# A minibinder interface on a Lysobacter DUF4426 protein

The target was a DUF4426 domain-containing protein from an unclassified Lysobacter, possibly a single domain of it. Its site was a face of strands bordered by helical segments and loops, which an 84-residue minibinder engaged mainly through its third helix. All structures and changes in binding described here were predicted, and none was measured.

Target sequence: MKTLKTRIALASLCVMTACSGNSAPDQKVRPATTAQASLQTLTSHVNGKTFILSATPTHALQPGIARQYGIEQRDDTTMVLVSVTDASGNAIDPGTAQVTVSAGIVPATPTEIAMKPIQVEGFANLVGIVTAKPPVKLNIQMMVQDGAAQTSQSFTRDVLPR

Starting binder: NENFSEEDRKLYKKFEKRIEELFEELKEEAKKAKNPKEFEKVIKYYKKKVKKLFSNEEYKSNQIEYQYFLQKLQKLLRKIKADQ

Each mutant was compared with the parent sequence, the best design up to that point. Mutations always refer to the binder and came in pairs, so their individual effects could only be inferred.

## Helix 3 and its neighbours

Q67Y/Q71F altered two helix 3 glutamines: Q67 rested on target L81, while Q71 met target F123 and hydrogen-bonded to target N125. The change was predicted to reduce affinity. The binder shifted, Y67 reaching target I52 and S83. F71 touched more surface, but its ring could not hydrogen-bond, a plausible cost.

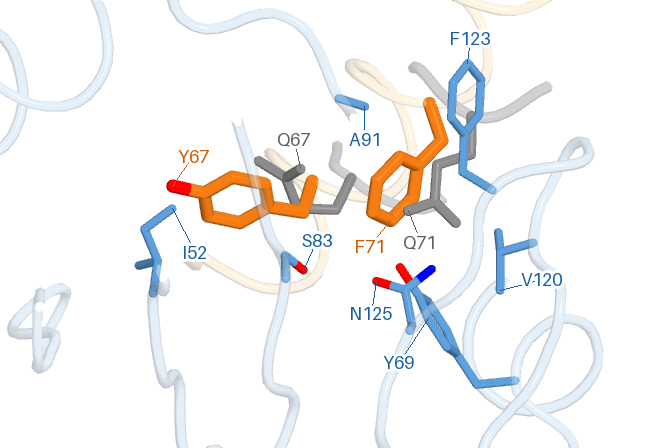
Q67Y/Q71F near target I52, S83, F123 and N125, with old side chains gray, new ones orange and target residues blue. In every panel, a dashed line is a polar contact in that particular model; the text follows the consensus of the predictions, so the two can differ.

Y68E/Q74H replaced a tyrosine lying against target I65, Q68, Y69 and V120, and a glutamine against target N90 and F123. Modelled binding was far weaker. No reliable placement emerged, perhaps because a carboxylate suited the tyrosine's largely nonpolar surroundings poorly.

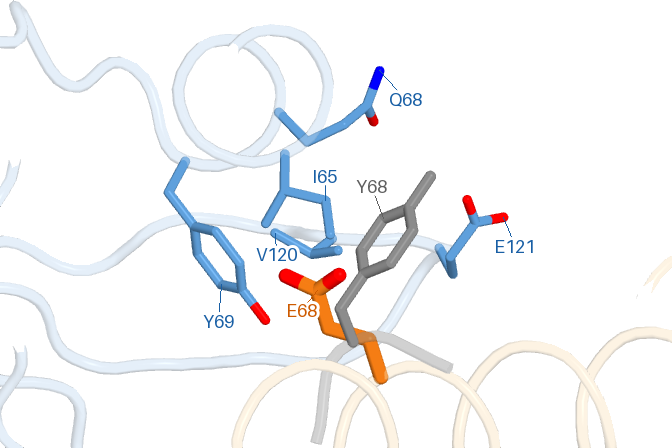
Y68E laid onto the earlier pose, with target I65, Q68, Y69 and V120.

Q67V/K72Y changed the residues contacting target L81 and E121, respectively. The complex was expected to form much less readily. The binder sat differently, with V67 on target S83 and Y72 still on target E121. Losing a positive charge beside that glutamate may have contributed, as may valine's low helix propensity.

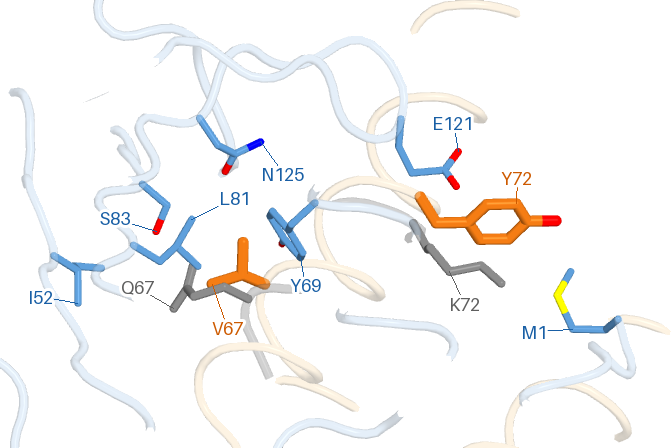
Q67V/K72Y with target L81, S83 and E121.

In F69L/R78K, also on helix 3, the original phenylalanine grazed target I65 and the arginine lay on target F123. Computed binding strength seemed lower than the parent's. L69 had no lasting contact and K78 kept target F123 in a shifted pose; lysine may have covered that ring less well than arginine's flat guanidinium group.

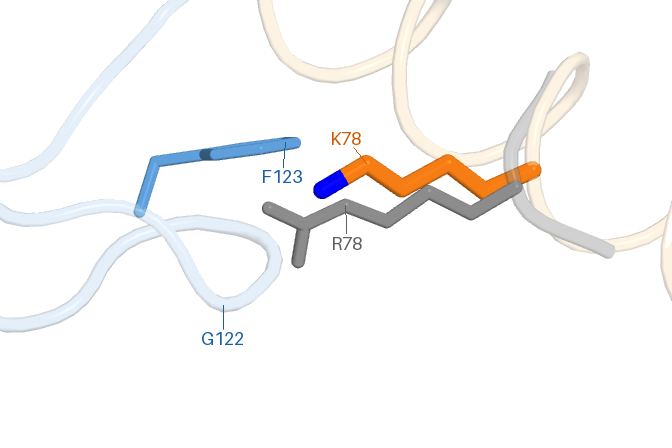
R78K beside target G122 and F123.

Y12L/I64M altered a helix 1 contact with target Q62 and a helix 3 isoleucine seated among target T56, L61, M79 and L81. The predicted verdict was severe impairment. L12 lost its partner, while M64 traded target T56 for I65 and Y69. The longer methionine may have displaced the helix, since binder N62 and Q67 also lost contacts.

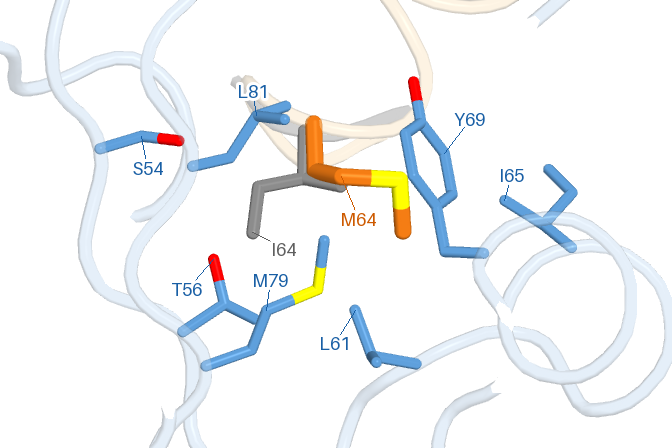
I64M among target T56, L61, I65, Y69, M79 and L81.

F69V/K75Y changed the marginal contact with target I65 and a lysine salt-bridged to target E121. The pair was roughly affinity-neutral in the model and was not retained. V69 made no steady contact, while Y75 packed against target E121 in a shifted pose, suggesting that packing could substitute for this salt bridge.

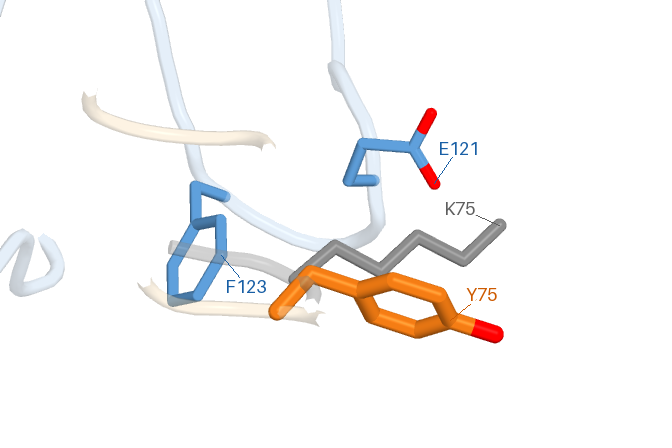
K75Y near target E121 and F123, with the old binder laid onto the new pose.

S61L/Q67M involved a loop serine that brushed target S38 and the glutamine on target L81. Predicted binding was stronger, and this mutant became the parent sequence. L61 of the binder had no stable partner, but M67 lay across target S83 and T85. As the pose adjusted, binder Q63 gained target I52 and binder L70 gained target A91, although binder K47 lost its hydrogen bond to target N90. Flexible methionine may have fitted this strand surface well.

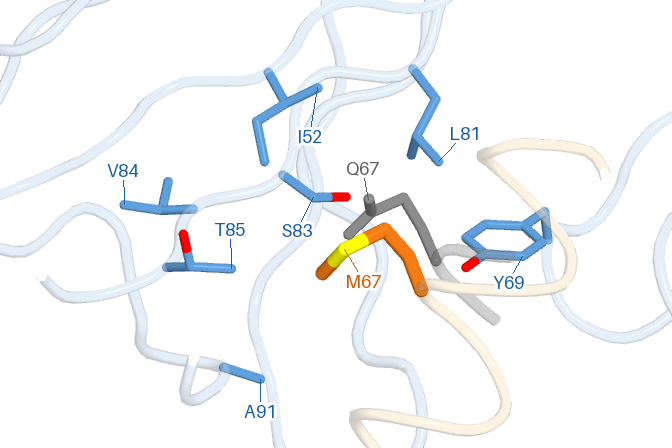
Q67M with target L81, S83 and T85.

## The amino terminus and the start of helix 3

E2D/I64E shortened a glutamate loosely touching target A37, S38, H59 and A60, and charged the position contacting target T56, Y69, M79 and L81. The modelled complex formed far less readily. In a different pose, D2 had no steady contact and E64 only skimmed target S38. The cost of burying a charge probably drove it from the pocket.

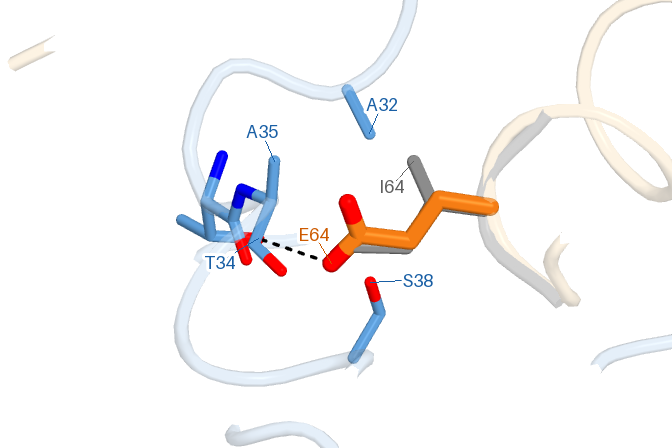
I64E near target A35 and S38, with the old binder laid onto the new pose.

R9E/Q63H altered a helix 1 arginine grazing target Q62 and P63, and a helix 3 glutamine on target T41, I52 and S54. Computed binding strength appeared higher, making this the new parent sequence. H63 kept the same partners, whereas E9 hydrogen-bonded to target Q62. The binder shifted, and its N1 and E2 formed hydrogen bonds to the backbone of target R162 and L160. This additional anchor plausibly explained the gain.

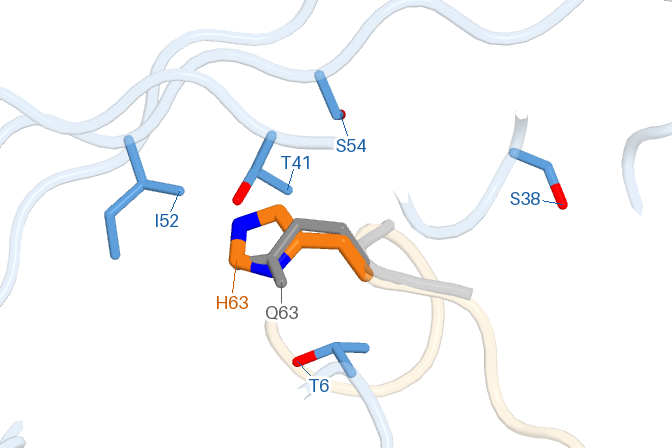
Q63H with target T41, I52 and S54.

E2D/E9R revisited both glutamates. E9 bonded to target Q62, while E2 packed against target P57 and L160, salt-bridged to target R157, and made hydrogen bonds involving backbone with target H59, L160 and P161. The model's verdict was impairment. D2 kept the packing and salt bridge without those hydrogen bonds, R9 merely rested on target P63, and binder N1 released target R162. Charge alone was apparently insufficient to secure the terminus.

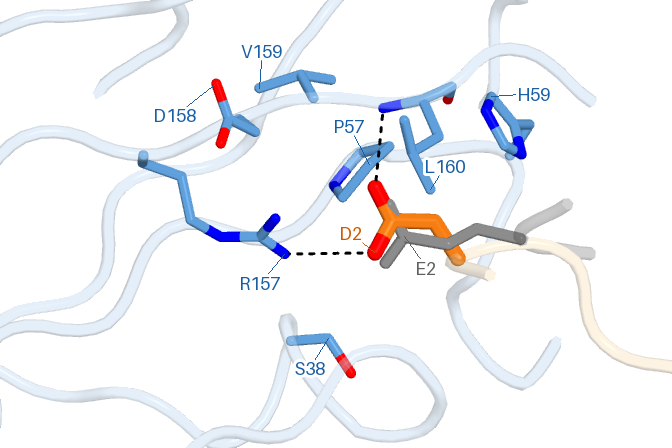
E2D with target P57, H59, R157 and L160.

## The loop before helix 3 and nearby positions

Y59L/Y66F changed a loop tyrosine without steady contacts and a helix 3 tyrosine touching target L4. Its predicted effect on affinity was about neutral, and the parent stayed. Neither new residue held the target, suggesting that the contact with target L4 mattered little.

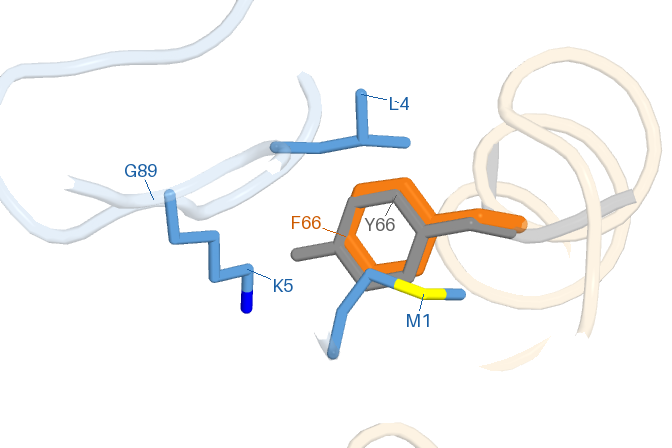
Y66F near target L4 and K5.

K51T/I64N paired a helix 2 lysine that had no regular partner with the isoleucine on target T56, Y69 and L81. Binding was computed to be much weaker. T51 remained unengaged, and N64 hydrogen-bonded to target S54 and T56 but lost target Y69 and L81 as the binder moved. The new bonds probably could not repay the lost hydrophobic packing.

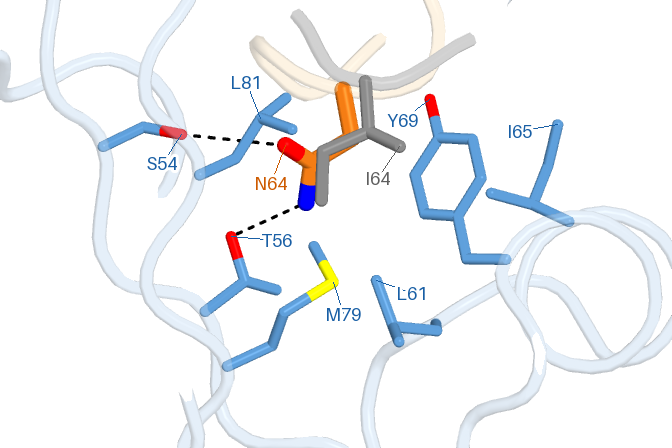
I64N with target S54, T56, L61 and M79.

Y59F/L61I altered two loop residues, of which only the leucine touched the target, faintly, at L39. The complex was expected to form about as readily, so the parent was kept. Neither replacement made a lasting contact, consistent with a tolerant stretch of loop.

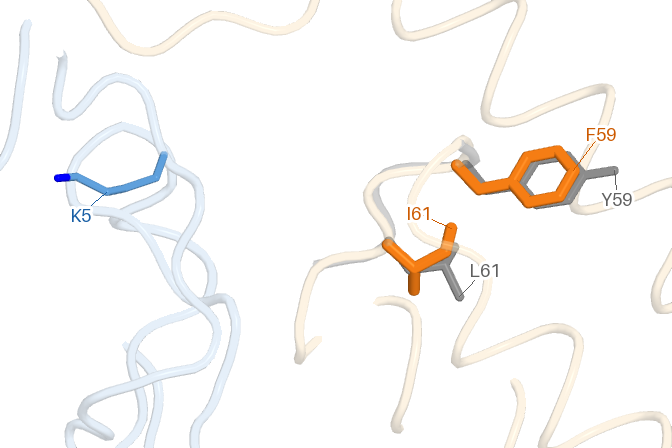
Y59F/L61I with target K5.

F54D/K60W changed a helix 2 residue and a loop residue, both lacking steady target contacts. Modelled binding strength seemed lower than the parent's. W60 reached target T6, D54 stayed unengaged, and binder Y68 lost target E121. These contacts did not readily explain the result; the aspartate may have disturbed the binder's own packing.

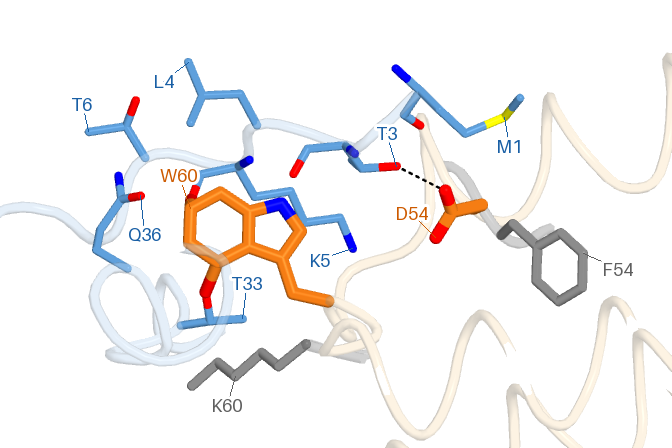
K60W/F54D with target L4, K5 and T6.

## The rim and centre of the interface

F4S/E58R replaced a phenylalanine lying along target A60, L61, Q62 and P63, and a loop glutamate with no regular partner. The computed verdict was impairment. Neither new residue engaged the target, and in the shifted pose binder E2 lost target P57, H59 and R157. The ring had probably helped hold the whole amino terminus in place.

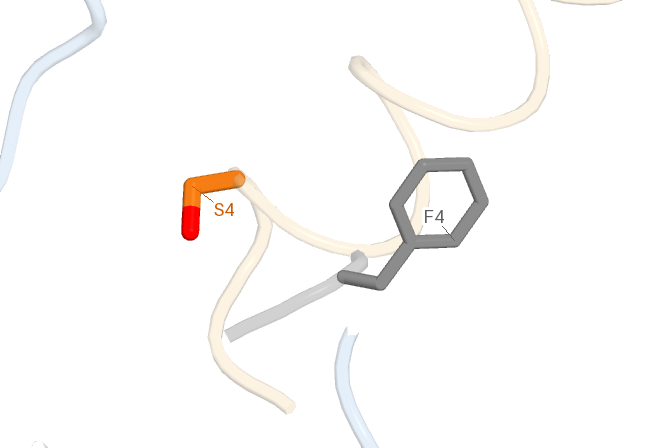
F4S with the old binder laid onto the new pose and no target residue close enough to be drawn.

M67L/Q71W changed the methionine on target S83 and T85 and the glutamine that touched target F123 and bonded to target N125. The change was predicted to lower affinity. The pose moved, leaving L67 with only glancing contacts. W71 packed broadly but, like phenylalanine earlier, made no bond to target N125, again suggesting that bulk could not replace the amide.

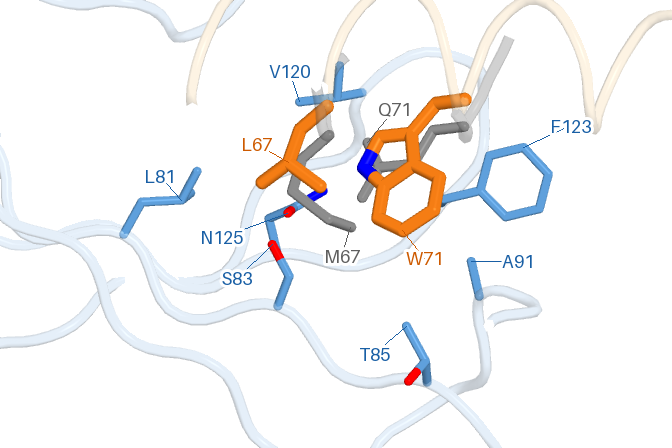
M67L/Q71W with target S83, T85, F123 and N125.

H63Q/I64V restored glutamine where histidine met target T41, I52 and S54, and trimmed the isoleucine on target T56, Y69 and L81. Predicted binding was stronger, and the mutant became the parent sequence. Q63 retained target T41 and S54, while V64 nestled among target L61, Y69, M79 and L81. Binder K47 and Y68 gained hydrogen bonds to target N90 and E121, respectively, though some packing was lost elsewhere. Valine, still branched and nonpolar, may have seated the helix better.

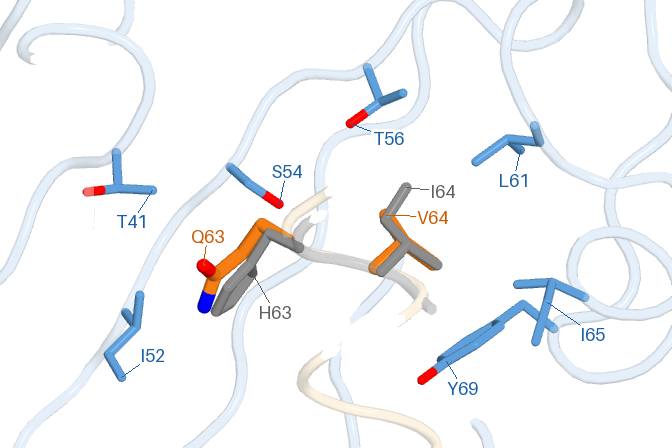
H63Q/I64V with target T41, S54, L61 and Y69.

E7P/E65Q altered an unengaged helix 1 glutamate and a helix 3 glutamate skimming target Q62 and I65. The complex was expected to form less readily. Binder P7 met target A60, and Q65 bonded to target Q62 and packed against target I65, but the pose shifted and binder N1 and E2 lost target R162 and P57. Proline may have redirected the terminal segment.

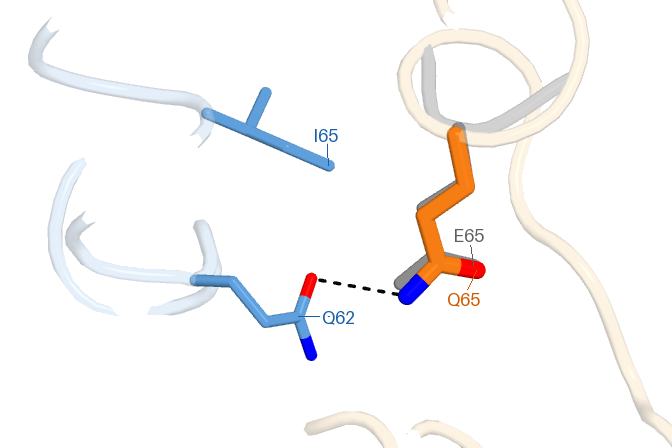
E65Q near target Q62 and I65, with the old binder laid onto the new pose.

## What the target asked of a binder

The best design was the H63Q/I64V mutant, which differed from the start by R9E/S61L/I64V/Q67M. It had a confidently modelled interface and far better predicted binding than the starting binder.

Final binder: NENFSEEDEKLYKKFEKRIEELFEELKEEAKKAKNPKEFEKVIKYYKKKVKKLFSNEEYKLNQVEYMYFLQKLQKLLRKIKADQ

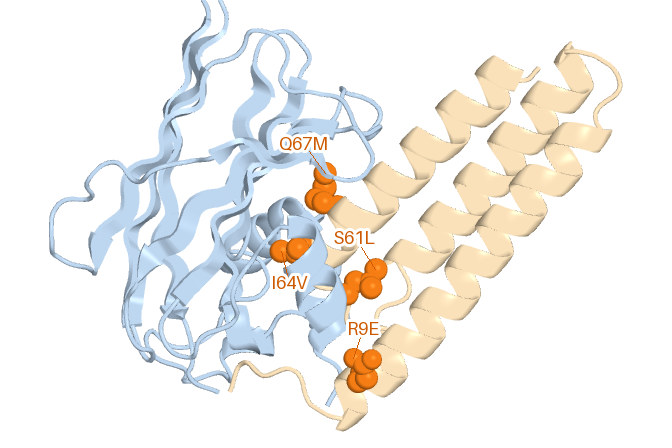
The final complex, with the target pale blue, the binder pale orange and side chains differing from the start as orange spheres.

The predictions favored a compact, branched hydrophobe at binder position 64, facing target L61, Y69, M79 and L81. Along the same helix they favored methionine at 67 over target S83, tyrosine at 68 against target I65, Y69 and V120, and glutamine at 71 bonding to target N125. Binder K72 beside target E121 and R78 on target F123 appeared worth keeping. A second anchor came from the binder's amino terminus, with N1 and N3 on target R162, E2 on target R157 and L160, F4 along target A60 to P63, and E9 and Y12 at target Q62.

Binder positions 59, 61, 66, 69 and 75 tolerated the replacements tried. Subject to the pairing of mutations, the predictions argued against long, polar or charged residues at 64, a charge at 68, aromatic rings at 71, and changes that loosened the amino terminus.